The target is a DUF6916 domain-containing protein from Sphingomonas.

Target sequence: MTDTQPLPRQIKIEEFLPLVDKTFEVHCDPRNVHLTLIKAIPGRQRAFDDRPPFTLIFHSTPDILLVDGLYVMKSAGFGPDSIFIAPTVAAPGAAPGYYYQAVFN

Starting nanobody binder, numbered sequentially along the chain: QVQLQESGGGLVQAGGSLRLSCAAAGRISSINVFGWFRQAPGKEREFVGTMKWSSGRAYYADSVKGRFIISRDNAKNTVYLQMNSLKPEDTAVYYCAANKGDIVGEGEFDYWGQGTQVTVSS

This is the structural model for those sequences.
Amino acid sequence: MTDTQPLPRQIKIEEFLPLVDKTFEVHCDPRNVHLTLIKAIPGRQRAFDDRPPFTLIFHSTPDILLVDGLYVMKSAGFGPDSIFIAPTVAAPGAAPGYYYQAVFN
Amino acid sequence: QVQLQESGGGLVQAGGSLRLSCAAAGRISSINVFGWFRQAPGKEREFVGTMKWSSGRAYYADSVKGRFIISRDNAKNTVYLQMNSLKPEDTAVYYCAANKGDIVGEGEFDYWGQGTQVTVSS
Repeated sequence: MTDTQPLPRQIKIEEFLPLVDKTFEVHCDPRNVHLTLIKAIPGRQRAFDDRPPFTLIFHSTPDILLVDGLYVMKSAGFGPDSIFIAPTVAAPGAAPGYYYQAVFN
Repeated sequence: QVQLQESGGGLVQAGGSLRLSCAAAGRISSINVFGWFRQAPGKEREFVGTMKWSSGRAYYADSVKGRFIISRDNAKNTVYLQMNSLKPEDTAVYYCAANKGDIVGEGEFDYWGQGTQVTVSS
């Protein structure tokens, strides 16, 4: 009898599309914080990829700056799952605060 | 406990360069993030930049982006601030800071150095 381990779950852009403009709880030290998902951006499709690549952009209010890291994140219908995010540049004219990207290749 | 010691401050002409050092001692294995701040006389303390210690990834305030570079030497437990293209408005006391946690907004750092003066003359 072969003991088969389940494959790790593949996180797909479709899980985030309904969550654009919704809040994610981010588990971090010393307290949990909230980020808003503002964009889910499909990447260039590569031939034979099982999962198309994509990028998420999150936003925090100016009082919160998270360093890059792997954080457990959850929202309605998503997670808890670990997502690596890192601070990134804001688009011109963007609302005050900090912006973060998560890149899924 | 962690102790931070800045060095390398001084007088420099506008357009010049200066490198600050921040040596860390004590329970440094608990430190997640290092930061640089500055304060000019009569002004509020201003964020300059942060660096995640484990990755070396840095994030900068807009006022210094492209001119200042944060780096590290793991073997010496030292963080650097390379300041290039200096302007008179960069004149301030520069502080090194260190934090155990992931959140660094509003200057929430656990440990602070004593500061080092940088003066940029025209």

Every structure and outcome here is a computational prediction, and none has been measured in a lab.

## Step 1: V104→A

The binder's V104, in CDR3, shares a backbone hydrogen bond with target L65 and rests against L65 and V67. Is V104→A likely to harm binding?

Prediction: No, it is likely very beneficial, and the variant becomes the incumbent, the best design so far. Alanine keeps both interactions with L65 but no longer reaches V67. A smaller side chain may let the two backbones sit together more comfortably.

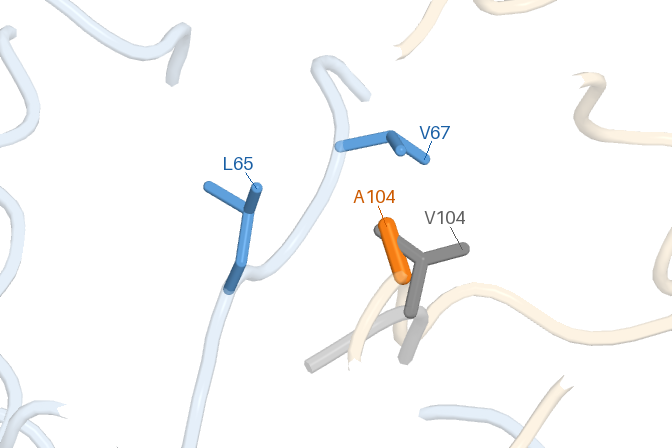
V104→A beside target L65 and V67, with the old side chain gray, the new one orange and target residues blue. Only one of the repeated predictions is pictured each time, with dashes for its possible hydrogen bonds; the description keeps to bonds found in a majority of the models.

## Step 2: Y59→Q

In the incumbent, Y59 of CDR2 touches target P87. Judge Y59→Q: does binding drop?

Prediction: No, it is expected to climb, and the substitution is kept. Glutamine lies against target L65 instead, an exchange that does not obviously explain the gain.

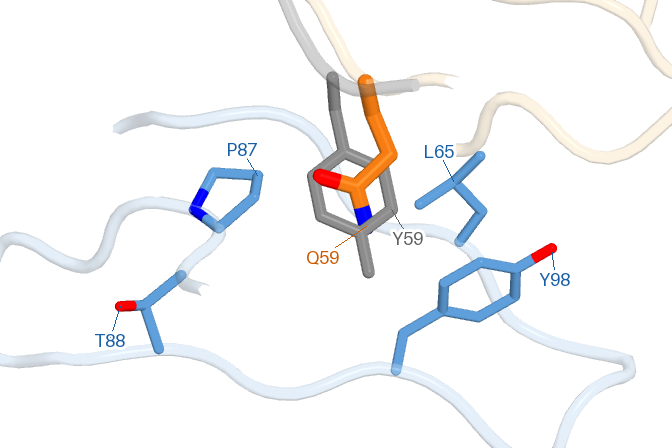
Y59→Q with target L65, P87 and Y98.

## Step 3: D102→F

CDR3's D102 touches target C28 and Y71, pairs its backbone with D29 and V67, and hydrogen-bonds through its side chain to D29's backbone. After D102→F, does the binder attach better?

Prediction: No, it is modelled to attach far less well, so D102 stays. No reliable binding arrangement emerges. Phenylalanine cannot make the side-chain hydrogen bond, which may help anchor the loop.

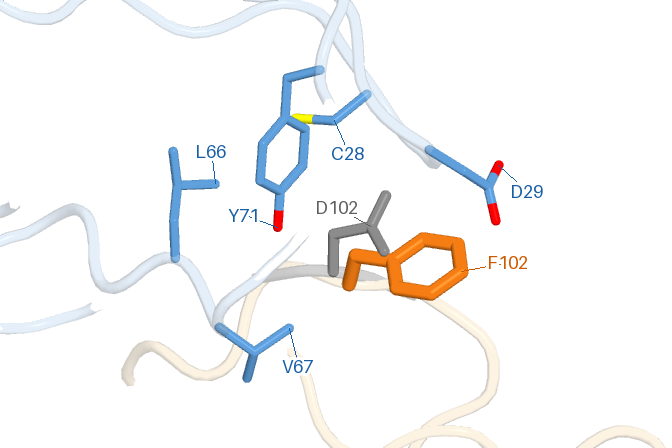
D102→F with target C28, D29, V67 and Y71.

## Step 4: R57→Y and G105→V

R57 in CDR2 touches target A86 and forms a salt bridge with D68, while G105 in CDR3 only grazes L65. How would you describe the impact of R57→Y with G105→V?

Prediction: Positive, most likely, and both are carried forward. Tyrosine gives up the salt bridge but lies against target D68 and P87, and valine meets I64 and L65. Covering those hydrophobic residues plausibly helps, though neither substitution can be credited alone.

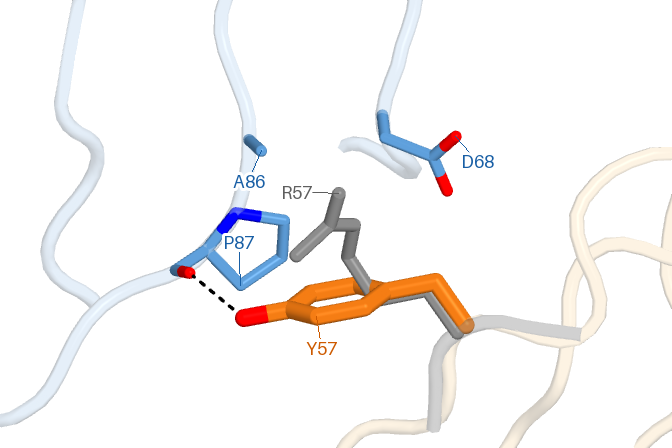
R57→Y with target D68, A86 and P87.

## Step 5: S55→H and I103→N

S55 in CDR2 hydrogen-bonds to target D68, and I103 in CDR3 nestles among the target's C28, P30, R31 and V33. Would adopting S55→H with I103→N improve on the incumbent?

Prediction: No, a large setback is predicted, and neither is kept. Histidine scarcely reaches D68, while asparagine trades isoleucine's packing for a hydrogen bond to the backbone of target L65. Either loss could be responsible.

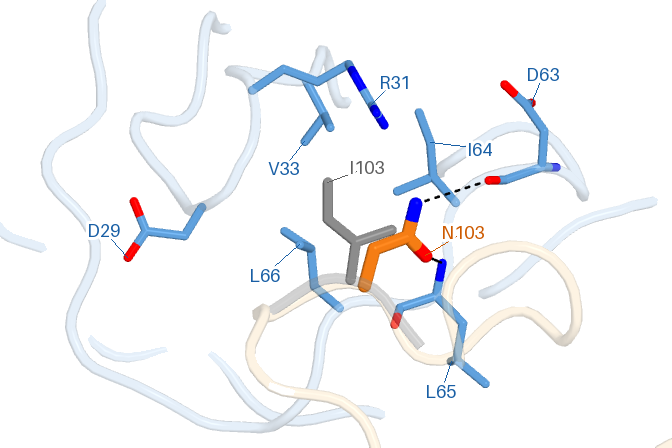
I103→N with target R31, V33 and L65.

## Step 6: E108→K

CDR3's E108 forms a salt bridge with target R31. Is E108→K likely to harm binding?

Prediction: Yes, it is likely very harmful, so E108 remains. Lysine puts a positive charge near R31, and the binder's I103 also loses contact with that arginine. Attraction has probably become repulsion.

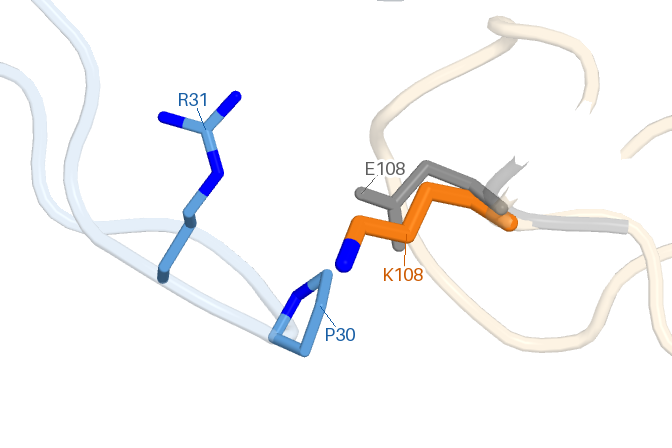
E108→K with target P30 and R31.

## Step 7: V33→W

The binder's V33, in CDR1, sits against target V67. Judge V33→W: does binding drop?

Prediction: Yes, it is expected to drop sharply, and valine stays. The complex cannot be modelled with confidence, perhaps because tryptophan is too large for the space.

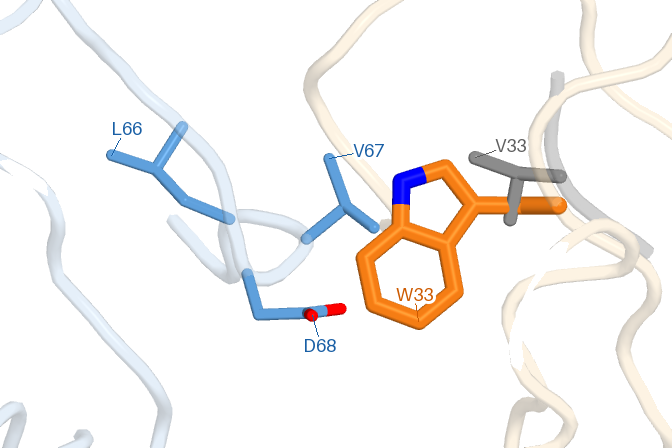
Binder V33→W with target L66, V67 and D68.

## Step 8: Y57→F

The binder's Y57 touches target D68 and P87. After Y57→F, does the binder attach better?

Prediction: No, it is modelled to attach about as before, and the incumbent stands. Phenylalanine keeps only the D68 contact, suggesting that the hydroxyl and the P87 contact add little here.

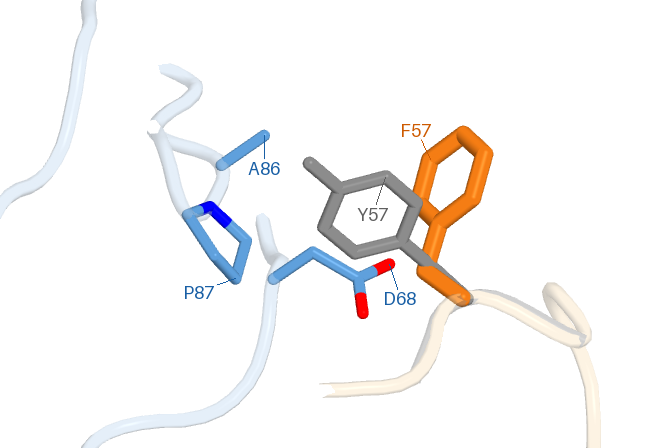
Y57→F with target D68, A86 and P87.

## Step 9: G101→S

G101 in CDR3 just brushes target D29. What is the impact of G101→S on binding?

Prediction: Negative, most likely, so glycine is retained. Serine presses against target D29 and P30, and the binder's T50 now meets target L65. Added contacts do not explain a decline, but the loop may need glycine's backbone freedom.

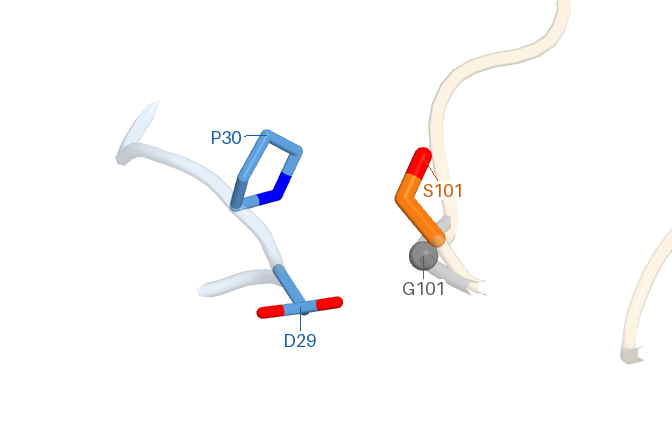
G101→S with target D29 and P30.

## Step 10: G101→N and I103→V

The binder's G101 lies at the edge of target D29, and I103 touches the target's C28, P30, R31 and V33. Would a variant with G101→N and I103→V improve on the incumbent?

Prediction: No, a setback is predicted, and both are dropped. Asparagine meets D29 and P30. Valine gains a backbone hydrogen bond with D29 but packs only against P30. Elsewhere, the binder's T50 reaches target L65, and its D102 comes near the like charge of D29. Lost glycine flexibility, reduced packing or repulsion could each contribute.

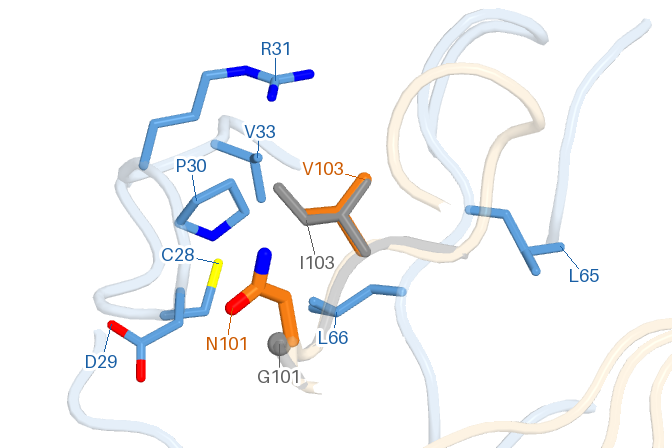
G101→N and I103→V with target C28, D29, P30, R31 and V33.

## Step 11: V105→P

The binder's V105 covers target I64 and L65. Is V105→P likely to harm binding?

Prediction: Yes, it is likely very harmful, and V105 stays. No dependable placement of the binder is found. Proline's rigid ring may distort the loop next to A104's backbone hydrogen bond.

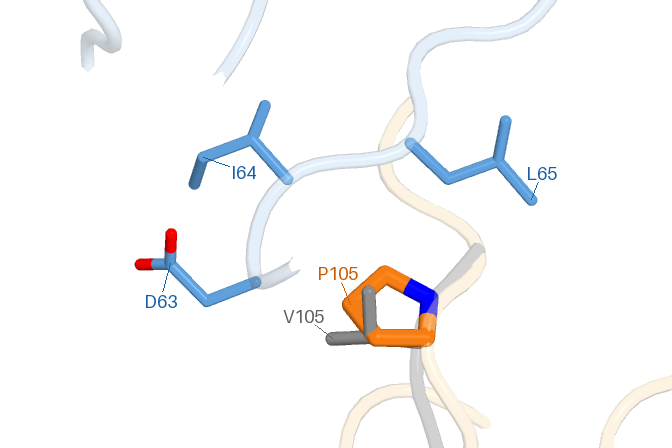
V105→P with target D63, I64 and L65.

## Step 12: D102→Y

The binder's D102 touches target C28 and Y71 and hydrogen-bonds to the backbones of D29 and V67. Judge D102→Y: does binding drop?

Prediction: Yes, it is expected to drop steeply, leaving the incumbent in place. Tyrosine keeps the backbone pairing and touches C28, D29, V67 and Y71, but loses the side-chain bond to D29. Extra packing apparently cannot replace it.

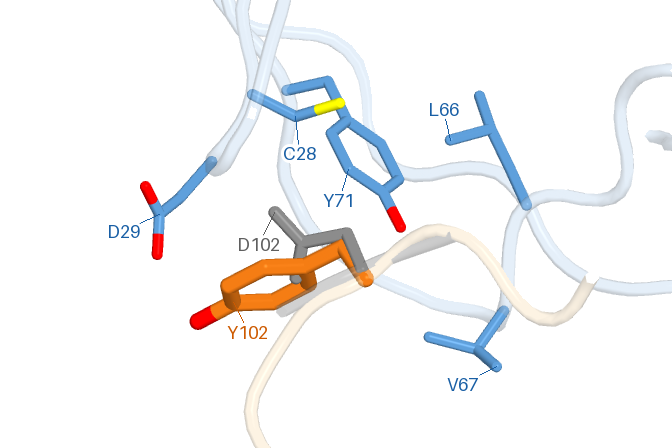
D102→Y with target C28, D29, V67 and Y71.

## Step 13: Y57→T

The binder's Y57 rests on target D68 and P87. After Y57→T, does the binder attach better?

Prediction: No, modelled binding is about the same, and tyrosine stays. Like phenylalanine, threonine touches only D68, so an aromatic ring seems unnecessary here.

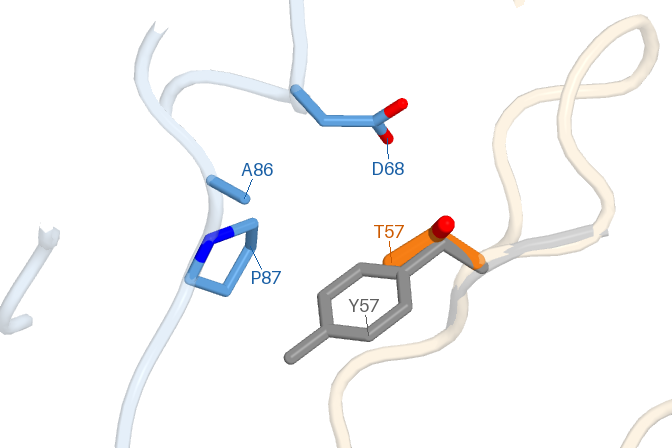
Y57→T with target D68, A86 and P87.

## Step 14: Q59→Y

The binder's Q59 now touches target P87. How would you describe the impact of Q59→Y, which reverses step 2?

Prediction: Positive, most likely, giving a new incumbent. Tyrosine spans target L65, P87 and Y98. In CDR3, V105 gains target D63, while I103 gains I64 and leaves the target's C28 and V33. Glutamine was favored before positions 57 and 105 changed, so the preference here may depend on the rest of the interface.

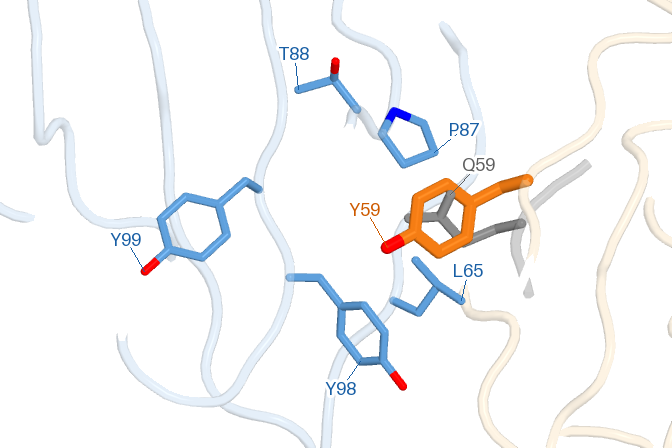
Q59→Y with target L65, P87 and Y98.

## Step 15: D102→L

The binder's D102 touches target C28, D29 and Y71, with its hydrogen bonds to D29 and V67 intact. Would D102→L improve on the incumbent?

Prediction: No, a setback is predicted, so aspartate remains. Leucine keeps the backbone pairing and touches C28 and V67, and the binder's I103 regains C28. Leucine resembles aspartate in shape, which points to the missing side-chain hydrogen bond as the probable cost.

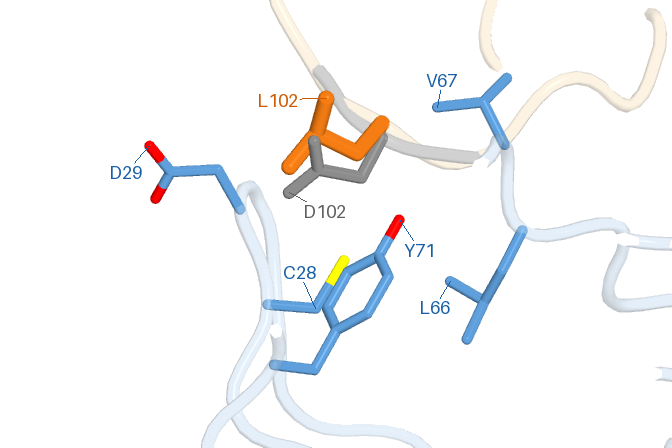
D102→L with target C28, D29, V67 and Y71.

## Step 16: A104→K

The binder's A104 touches target L65 and pairs with its backbone. Is A104→K likely to harm binding?

Prediction: Yes, it is likely very harmful, and alanine is kept. The binder has no trustworthy modelled position. A long, charged side chain probably fits poorly in this close, hydrophobic spot.

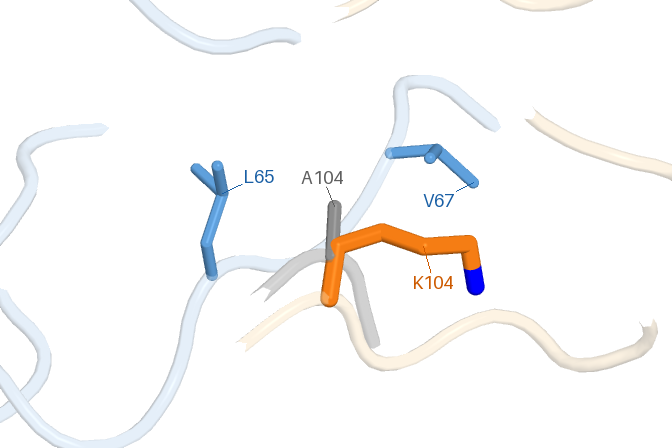
A104→K with target L65 and V67.

## Step 17: K52→H and G101→K

K52 in CDR2 lies along target V67 and D68 and hydrogen-bonds to D68's backbone, while the binder's G101 skims target D29. Judge K52→H with G101→K: does binding drop?

Prediction: Yes, it is expected to drop sharply, and neither is kept. Histidine retains the packing but bonds to D68's side chain instead. The new lysine meets D29 and P30, and the binder's I103 loses target I64. Giving up either glycine or a positive charge near D68 could be the cause.

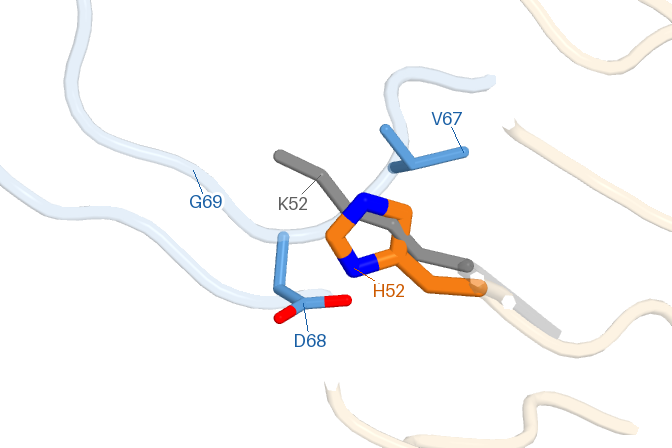
K52→H with target V67, D68 and G69.

## What this target wants

The best design is the incumbent from step 14. It carries R57→Y, V104→A and G105→V, has a confidently modelled interface, and is predicted to bind far better than the start.

Final sequence: QVQLQESGGGLVQAGGSLRLSCAAAGRISSINVFGWFRQAPGKEREFVGTMKWSSGYAYYADSVKGRFIISRDNAKNTVYLQMNSLKPEDTAVYYCAANKGDIAVEGEFDYWGQGTQVTVSS

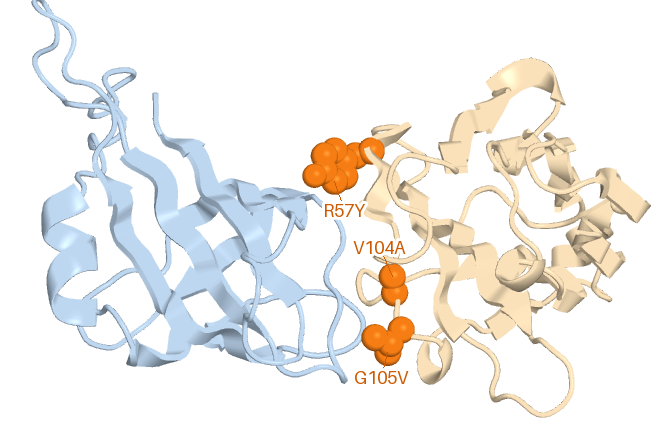
The final complex, with the target pale blue, the binder pale orange and side chains that differ from the start as orange spheres.

The predictions favor a CDR3 whose backbone pairs with target D29, L65 and V67. The binder does best with aspartate at 102 to bond to D29's backbone, a small alanine at 104, and glutamate at 108 opposite target R31. Glycine at 101, isoleucine at 103 and valine at 105 also appear to suit, although the evidence for the last two comes largely from paired changes.

Outside CDR3, the favored binder keeps a compact V33 against target V67, with K52 and S55 bonding to D68, though those two were never varied alone. Position 57 accepts tyrosine, phenylalanine or threonine, and in the final setting tyrosine is preferred at 59, across target L65, P87 and Y98.

The predictions argue against bulk at binder positions 33 and 104, hydrophobic or aromatic replacements at 102, proline at 105, positive charge at 108, and side chains added at 101 merely to gain contact.